The target is a DUF86 domain-containing protein from Geobacter sp. FeAm09, and the chain shown may be one domain of it.

Target sequence: MECKEEIRRYFDELIALGELVLATKQSPDTPAIGDFVLEPRITYVWVTHVQNLLVKVFGAESAYYENFSYLIGRELTFMPMLRAQELLKSARDSFLPESSVQGYQT

Starting antibody Fv, heavy and light variable domains, each numbered sequentially: VH: QVQLQQSGAELVKPGASVKLSCKASGYTFRVYFIQWVKQRPGQGLEWIGEILPYLVYINYNQKFKGKATLTVDTSSSTAYMQLSSLTSEDSAVYYCANQTSRTSYWGQGTTLTVSS VL: DVVMTQTPLSLPVSLGDQASISCRSSQSVLDNYGSNLLHWYLQKPGQSPKLLIYKGSHRASGVPDRFSGSGSGTDFTLKISRVEAEDLGVYFCSQILYIPDTFGGGTKLEIK

The two are predicted to dock like this:
């Protein structure tokens, strides 16, 4: 069952990459920004891959994909990125490799 | 210290392919882009593309799509650029670089000569 | 592609002179966060380029304070307040906001 194990590995890889993106935190050149900024290209890579994963796993109309897209859609500075990373962790935790579902997970 | 050590000079015939290497040290290889740049005398600097070893994410200059192929070997911290269907227009010095919005470290360059 | 136009192409100077090099981009290189994604390099003969100024105005590590960068958006200037022999070579600007990255044609700083 490579699909579930591969998907879990992708979550873990993107969560690790997200920590590296957050570590690129730097002061803005324009203080009016009101937040720290991140390295643009690695941040864009992370965002693109996370969006693709959330669509693949949960669908484009899912709350996970829509909420993620909202967080990153304005200004992707440090605080929105931190929240987007926490959302990704939550999405991974809700993706279970269990074959039995006895109603809702508690 | 960040260091990028490039492979030695190449002399090749038209129509051949060549694979240039760029070995990185002194930083976390997999989380920084490696860029490739071409320099011909009198032609200035041309950006070929970049690769992020993490997830093997690649951006190409459209001009070099089909000419250049970027790869990495994370276990040896080495980036590669293969140039195919070589012509005299490919004769240049090729650089690899580790560039961010705040830093830029360049290899010493590899001279490629395409000659009949 | 973003076209980077440097002037002058050749800049003859005497040691101790002030030097000024201009770089103009065909599109603004100011990002959404107020940073100008524009770098300045020096390439000495037989060497690879070395970063002098990042984000239009910040000196890279180890770069003497006689080098300064200014400008925003589309117009940028590199100044050397007192040229020394070690400053001779070709200066390039580069924008890194848009893919592909693009370079100015270079300015050769040379002794009269």
């Amino acid at each position: 069952m490579e699909c579930k194990e591969e998907i879990r590995r992708y979550f873990d890889e993107l969560i690790a990459l997200g920590e590296l993106v957050l570590a690129t935190k730097q002061s803005p050149d324009t203080p009016a920004i009101g937040d720290f900024v991140l390295e643009p290209r690695i941040t864009y890579v992370w965002v693109t891959h996370v969006q693709n994963l959330l669509v693949k796993v949960f669908g484009a109309e899912s709350a996970y994909y829509e909420n993620f897209s909202y967080l990153i859609g304005r200004e992707l500075t440090f605080m929105p990125m931190l929240r987007a990373q926490e959302l990704l962790k939550s999405a991974r935790d809700s993706f279970l490799p269990e074959s039995s579902v006895q109603g809702y997970q508690t | 210290q960040v260091q990028l050590q490039q492979s030695g000079a190449e002399l090749v015939k038209p129509g051949a392919s060549v694979k240039l290497s760029c070995k990185a040290s002194g930083y976390t290889f997999r989380v920084y882009f490696i860029q490739w740049v071409k320099q011909r005398p009198g032609q200035g600097l041309e950006w070929i593309g970049e690769i992020l070893p993490y997830l093997v994410y690649i951006n190409y200059n459209q001009k070099f799509k089909g000419k250049a192929t970027l790869t990495v070997d994370t276990s040896s911290s080495t980036a590669y650029m293969q140039l195919s269907s070589l012509t005299s227009e490919d004769s240049a010095v090729y650089y690899c670089a580790n560039q961010t919005s705040r830093t830029s470290y360049w290899g010493q360059g590899t001279t490629l000569t395409v000659s009949s | 592609d973003v076209v980077m136009t440097q002037t002058p192409l050749s800049l003859p100077v005497s040691l101790g002179d002030q030097a000024s090099i201009s770089c103009r981009s065909s599109q603004s290189v100011l990002d959404n966060y107020g940073s100008n994604l524009l770098h300045w390099y020096l390439q000495k003969p037989g060497q690879s380029p070395k970063l002098l100024i990042y984000k239009g105005s910040h000196r890279a590590s180890g770069v003497p304070d006689r080098f300064s960068g200014s400008g925003s958006g589309t117009d940028f200037t590199l100044k050397i307040s007192r040229v020394e022999a070690e400053d001779l070579g070709v200066y390039f600007c580069s924008q890194i906001l848009y893919i592909p990255d693009t370079f100015g044609g270079g300015t050769k700083l040379e002794i009269k």

The structures are computed models, and the direction of every change in binding is likewise a computational prediction that no measurement has confirmed.

The first mutant carries two heavy-chain mutations, T to I at position 100 and R to Y at position 102. So here's the deal with this pair: it is predicted to bind the target much worse than the parent, which here is the starting design. In the parent, heavy R102 hydrogen-bonds to target Q26 and to the backbone of target S27, and also rests against Q26, while heavy T100 only grazes target E39. In the mutant, neither new side chain settles into a reliable position. An apolar isoleucine probably suits the surroundings of the charged E39 less well than a small, polar threonine, but the two mutations are not separated. The parent is kept.

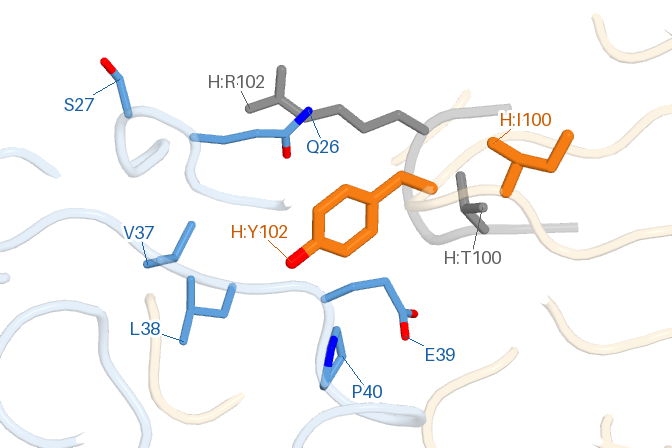
Close-up of R to Y at position 102 and T to I at position 100 of the heavy chain, with the old side chains in gray, the new ones in orange and target residues including Q26, S27 and E39 in blue. Dashes in these pictures mark polar contacts in a single prediction; only those that persist from model to model count as bonds in the text.

The next mutant combines E to V at position 50 and Y to L at position 54 of the heavy chain with Y to W at position 98 of the light chain. Introducing these three mutations is predicted to leave affinity for the target about unchanged. Heavy E50 forms a salt bridge with target R41 in the parent, and V50 has no lasting contact. Heavy Y54 hydrogen-bonds to the backbone of target E13 and lies against E13 and L17; L54 keeps only L17. Light W98 skims R41 just as Y98 does. Elsewhere, heavy F33 gains target I42 and heavy L55 gains L14, while heavy L52 loses V45. The new apolar contacts may offset the lost polar ones. The parent does not change.

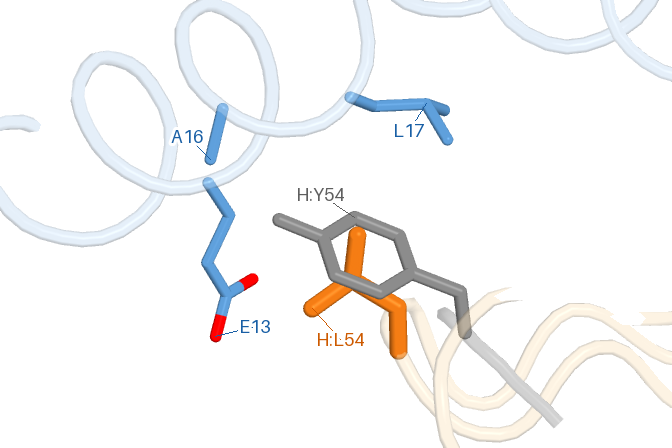
Close-up of Y to L at position 54 of the heavy chain, with target residues E13, A16 and L17.

A single light-chain mutation follows, I to L at position 96. Annotation for this mutant: predicted affinity-neutral, about level with the parent. The contact in question is a hydrogen bond from the backbone of light residue 96 to target R41, and it is present both before and after. Isoleucine and leucine are also the same size and equally apolar, so a small effect is unsurprising. The mutation is not carried forward.

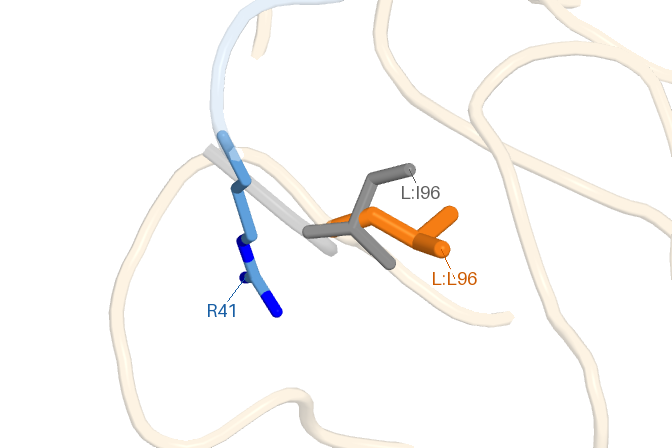
Close-up of I to L at position 96 of the light chain, with target residue R41.

The heavy chain is changed next by T to M at position 100, alone. The predicted ranking of this mutant places it below the parent. Heavy T100 makes only slight contact with target E39, and the model finds no dependable placement for M100. Because nothing else changes, the predicted loss belongs to this mutation. The likely reason is a mismatch between a long, apolar side chain and a charged neighbor. The parent keeps its threonine.

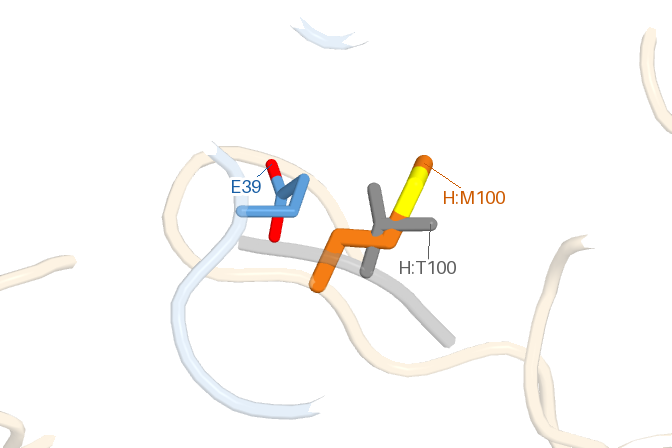
Close-up of T to M at position 100 of the heavy chain, with target residue E39.

In the light chain, Y to T at position 33 is tested by itself. This mutant, compared with the parent, is predicted to preserve affinity for the target. That is notable, because light Y33 touches five target residues, I33, V37, E75, L76 and T77, and hydrogen-bonds to the backbone of L76. Its replacement, T33, merely brushes I33 and L76. The contacts do not explain why so much can be lost at so little predicted cost; the tyrosine may simply contribute less than its many neighbors suggest. The parent remains in place.

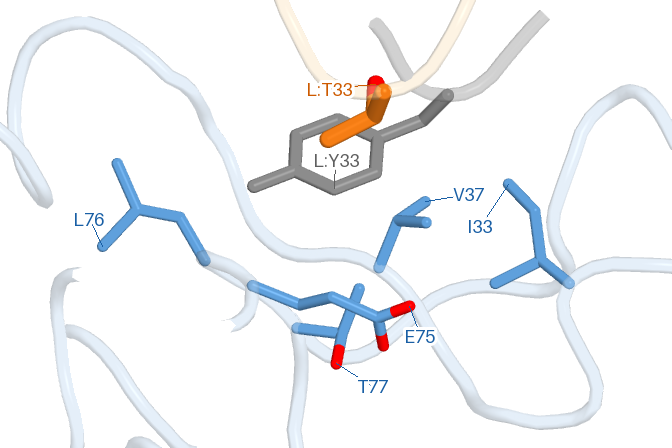
Close-up of Y to T at position 33 of the light chain, with target residues I33, V37, E75, L76 and T77.

Another triple mutant brings together L to S at position 55 and T to E at position 100 of the heavy chain and G to Q at position 34 of the light chain. So here's the deal with this combination: it is predicted to bind the target worse than the parent. Heavy L55 sits against target H49, heavy T100 lightly touches E39, and light G34 lightly touches D29 and T30. None of the three replacements has a trustworthy position in the model. A negative E100 next to the negative E39 would be expected to meet repulsion, though the share of each mutation is unknown. None is retained.

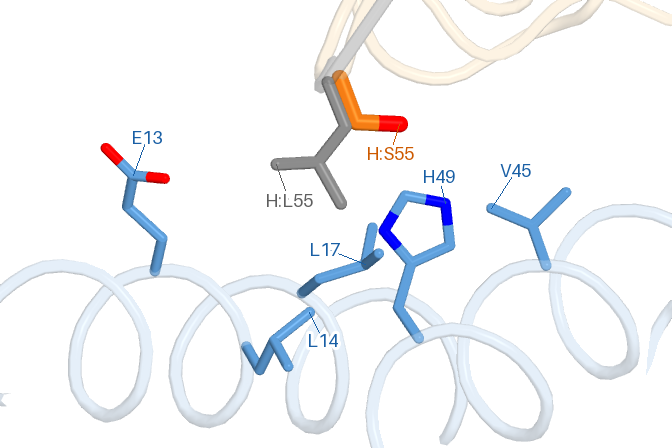
Close-up of L to S at position 55 of the heavy chain, with target residues including L14, L17, V45 and H49.

The heavy chain then receives Y to F at position 57. Introducing this mutation is predicted to leave affinity for the target about where it is in the parent. Heavy Y57 lies against target V45 and H49, and F57 does the same; light I99 also picks up a contact with target R41. The mutation removes only a hydroxyl group, which has no hydrogen bond to the target in the parent, so little is given up. The parent stands.

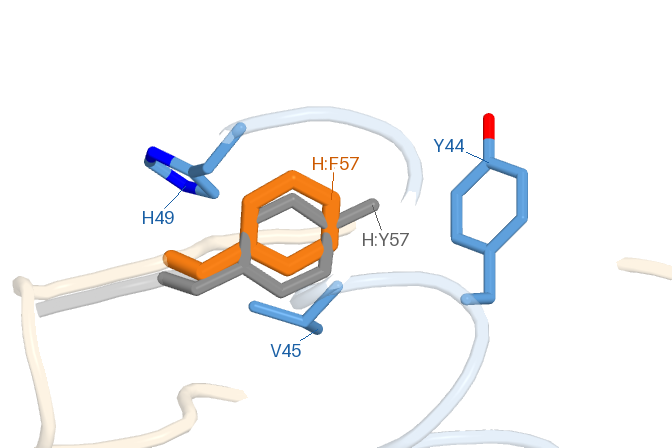
Close-up of Y to F at position 57 of the heavy chain, with target residues Y44, V45 and H49.

Still in the heavy chain, the next mutant has L to F at position 52. Annotation for this mutation: predicted affinity-enhancing relative to the parent. Heavy L52 reaches only target V45, whereas F52 covers L17, I42 and V45, and neighboring heavy F33 gains I42. The larger aromatic side chain plausibly buries more of this apolar patch. As a lone mutation, it can take credit for the predicted gain. F52 is carried forward, and this mutant becomes the parent.

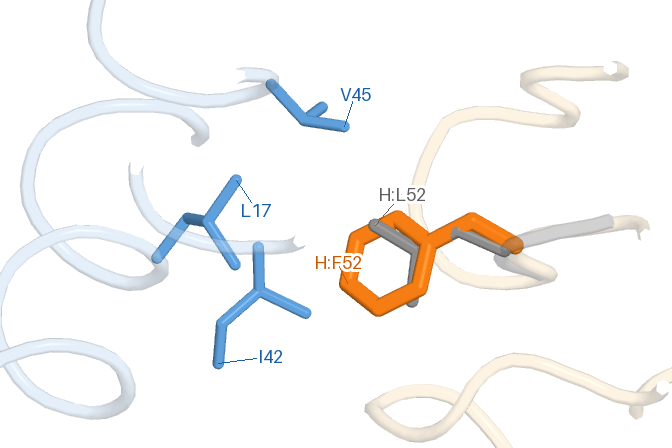
Close-up of L to F at position 52 of the heavy chain, with target residues L17, I42 and V45.

On the F52 parent, three mutations are combined: T to S at position 100 and R to E at position 102 of the heavy chain, and G to K at position 34 of the light chain. The predicted ranking of this mutant places it about level with the parent. Heavy R102 hydrogen-bonds to target Q26 and rests on it; E102 keeps the contact but not the hydrogen bond. Heavy S101 gains a hydrogen bond to Q26, which may compensate. Heavy S100 still grazes E39, as T100 does, and light K34 still grazes D29 and T30, as G34 does. The parent is unchanged.

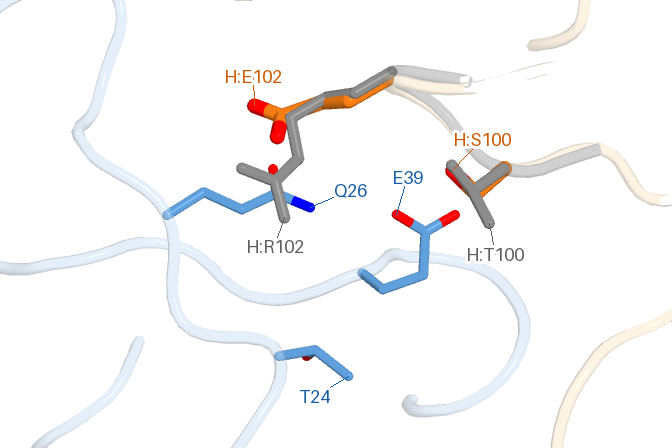
Close-up of R to E at position 102 and T to S at position 100 of the heavy chain, with target residues T24, Q26 and E39.

Position 102 of the heavy chain is changed again, this time by R to S alone. This mutant, compared with the parent, is predicted to preserve affinity for the target. The hydrogen bond from heavy R102 to target Q26 disappears, along with the packing against it, and S102 has no lasting contact to replace them. The contacts alone would suggest a loss, so they do not account for this result; perhaps the arginine's bond at this site adds little. The parent retains R102.

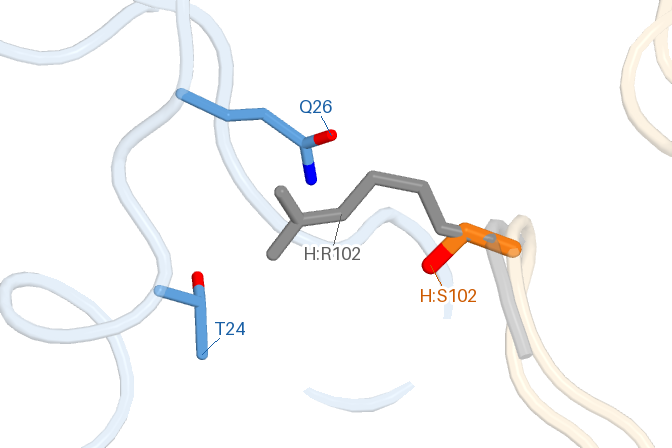
Close-up of R to S at position 102 of the heavy chain, with target residues T24 and Q26.

The following mutant pairs E to D at position 50 of the heavy chain with D to Y at position 101 of the light chain. So here's the deal with this pair: it is predicted to bind the target better than the parent. Both positions face target R41. Heavy D50 keeps the salt bridge that E50 makes, though not its packing. Light D101 also has a salt bridge to R41, and Y101 exchanges it for a hydrogen bond. The backbone hydrogen bond from light I96 to R41 is lost. The contact list shows no clear net gain, and the pair cannot be split. Both mutations are carried forward into a new parent.

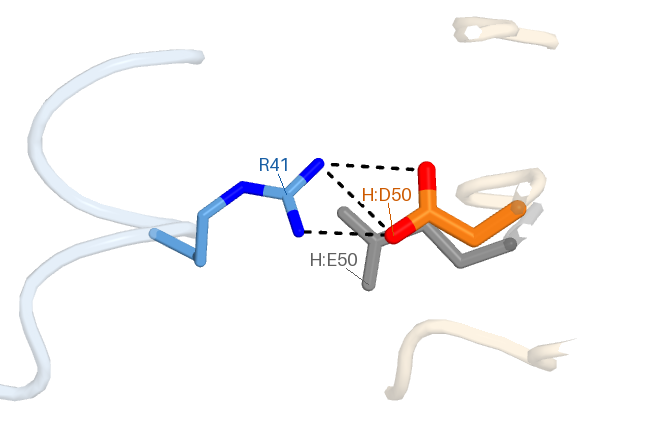
Close-up of E to D at position 50 of the heavy chain, with target residue R41.

Two heavy-chain mutations come next, F to I at position 52 and S to K at position 101. Introducing them is predicted to decrease affinity for the target sharply relative to the parent. Heavy F52 lies against target L17, I42 and V45, and heavy S101 hydrogen-bonds to E39 through both its backbone and its side chain. Neither I52 nor K101 is placed with any confidence. Isoleucine is smaller and not aromatic, so it probably covers the apolar patch less fully, but the share due to K101 is unresolved. The parent keeps F52 and S101.

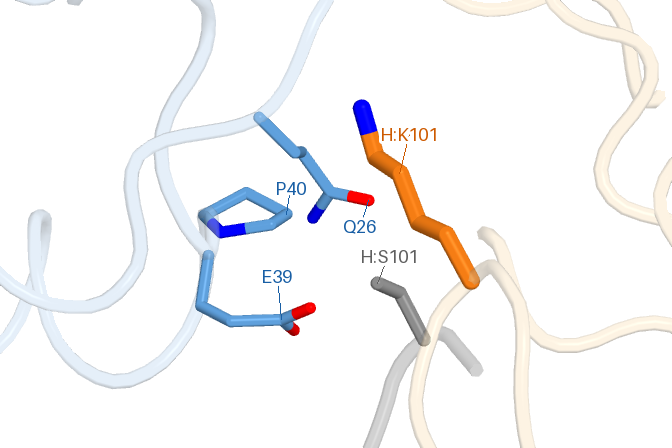
Close-up of S to K at position 101 of the heavy chain, with target residues Q26, E39 and P40.

S to K at position 101 of the heavy chain returns, now with N to K at position 32 and H to K at position 58 of the light chain. Annotation for this triple mutant: predicted to be strongly affinity-reducing against the parent. Heavy S101 has its paired hydrogen bonds to target E39, light H58 hydrogen-bonds to D29, and light N32 just touches R74 and E75. All three lysines lack a reliable position. Opposite charge near E39 evidently does not guarantee a predicted gain; lysine is much larger than serine and may fit poorly. The parent is kept.

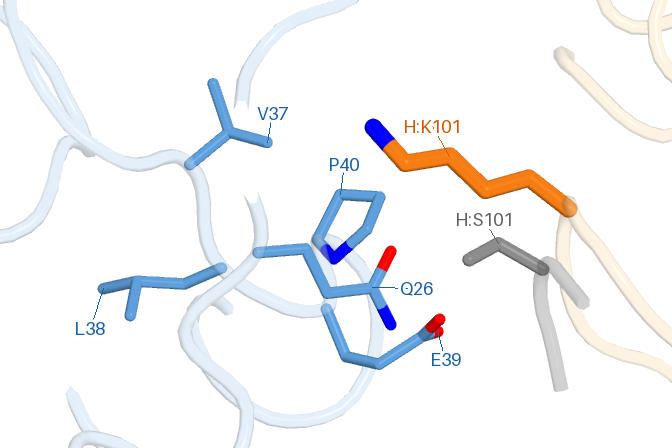
Close-up of S to K at position 101 of the heavy chain, with target residues including Q26, E39 and P40.

Three heavy-chain mutations are then made together: D to N at position 50, L to F at position 55 and R to L at position 102. The predicted ranking of this mutant places it far below the parent. In the parent, heavy D50 forms a salt bridge with target R41, heavy L55 lies against L14, L17 and H49, and heavy R102 binds Q26. No replacement is confidently placed. Asparagine carries no charge to pair with R41, and the parent no longer has an acid at light position 101 to do so instead. That may matter, but the three effects remain entangled. Nothing is carried forward.

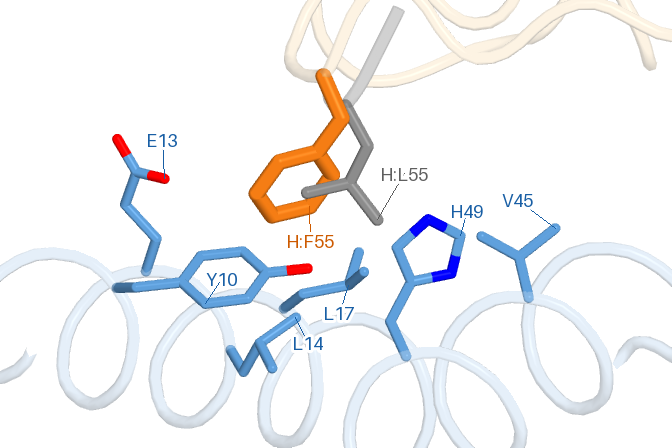
Close-up of L to F at position 55 of the heavy chain, the mutant laid onto the earlier design's pose, with target residues including L14, L17 and H49.

A single heavy-chain mutation, F to S at position 33, is examined next. This mutant, compared with the parent, is predicted to reduce affinity for the target by a large margin. Heavy F33 sits against target R41, I42 and V45, and S33 keeps no steady contact. Heavy F52 shifts its contacts as well, gaining R41 and losing L17. A small, polar serine probably cannot replace the apolar surface of a phenylalanine here. The effect is isolated to this position, and the parent retains F33.

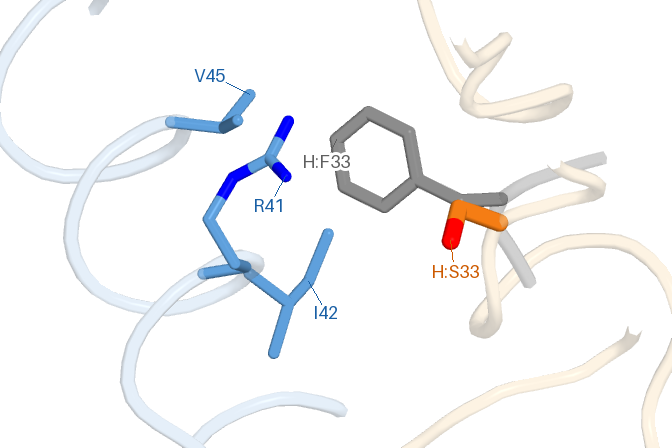
Close-up of F to S at position 33 of the heavy chain, with target residues R41, I42 and V45.

Another mutant joins Y to H at position 32 and Q to S at position 99 of the heavy chain to I to L at position 99 of the light chain. So here's the deal with this trio: it is predicted to bind the target better than the parent. The two heavy positions have no steady target contact before or after. Light I99 only skims target R41, while L99 rests firmly against it. That added contact is a plausible source of the gain, but the mutations are not tested apart. All three are carried forward.

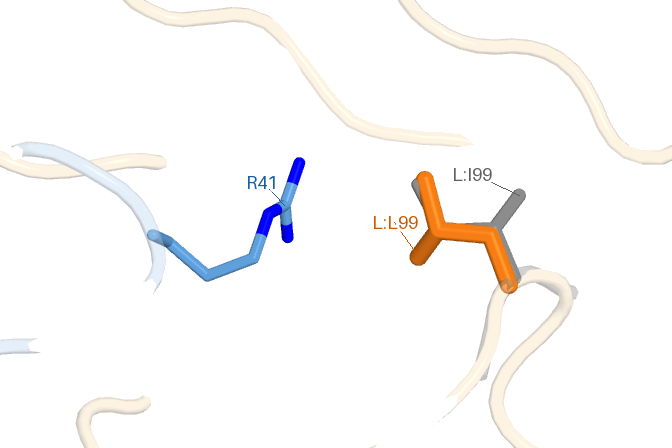
Close-up of I to L at position 99 of the light chain, with target residue R41.

This mutant is the overall best, and it is predicted to bind far better than the starting design, with a modelled interface of moderate confidence. It differs from the start by H32, D50, F52 and S99 in the heavy chain and L99 and Y101 in the light chain.

Sequence of the best design: VH: QVQLQQSGAELVKPGASVKLSCKASGYTFRVHFIQWVKQRPGQGLEWIGDIFPYLVYINYNQKFKGKATLTVDTSSSTAYMQLSSLTSEDSAVYYCANSTSRTSYWGQGTTLTVSS VL: DVVMTQTPLSLPVSLGDQASISCRSSQSVLDNYGSNLLHWYLQKPGQSPKLLIYKGSHRASGVPDRFSGSGSGTDFTLKISRVEAEDLGVYFCSQILYLPYTFGGGTKLEIK

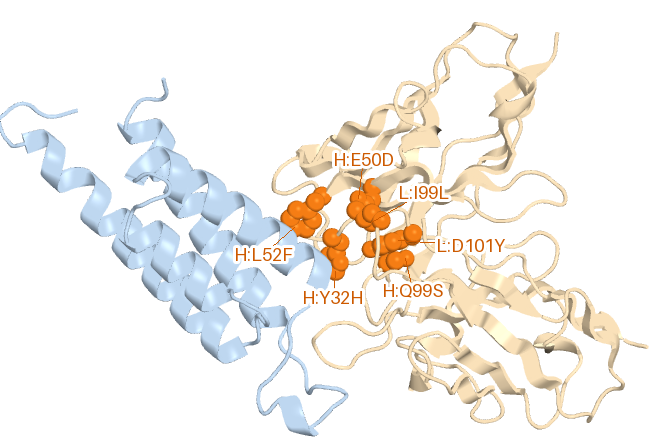
The whole complex of the best design, with the target in pale blue, the binder in pale orange and the side chains that differ from the start as orange spheres.

Taken together, the predictions favor a binder that covers the target's apolar patch of L17, I42 and V45 with aromatic side chains from the heavy chain. The clearest evidence is at positions 33 and 52: losing F33 alone is predicted to be very costly, and gaining F52 alone is predicted to help. Leucine at position 55 extends this surface, and both serine and phenylalanine there appear only in losing combinations.

Target R41 seems to want an acid at heavy position 50, with Y101 and L99 of the light chain beside it, although those preferences rest on grouped mutations. Near target E39, the predictions favor small, polar residues: threonine or serine at heavy position 100 and serine at 101. Methionine at 100 is predicted to hurt by itself, while isoleucine or glutamate at 100 and lysine at 101 occur only in losing groups, so they are best avoided.

Other positions look more forgiving. Heavy 57 accepts tyrosine or phenylalanine, light 96 accepts isoleucine or leucine, and light 33 tolerates threonine despite the contacts lost. Heavy 102 tolerates serine, and glutamate within a group, but tyrosine and leucine there accompany large predicted losses. A long contact list, then, is not a dependable guide to which residues matter.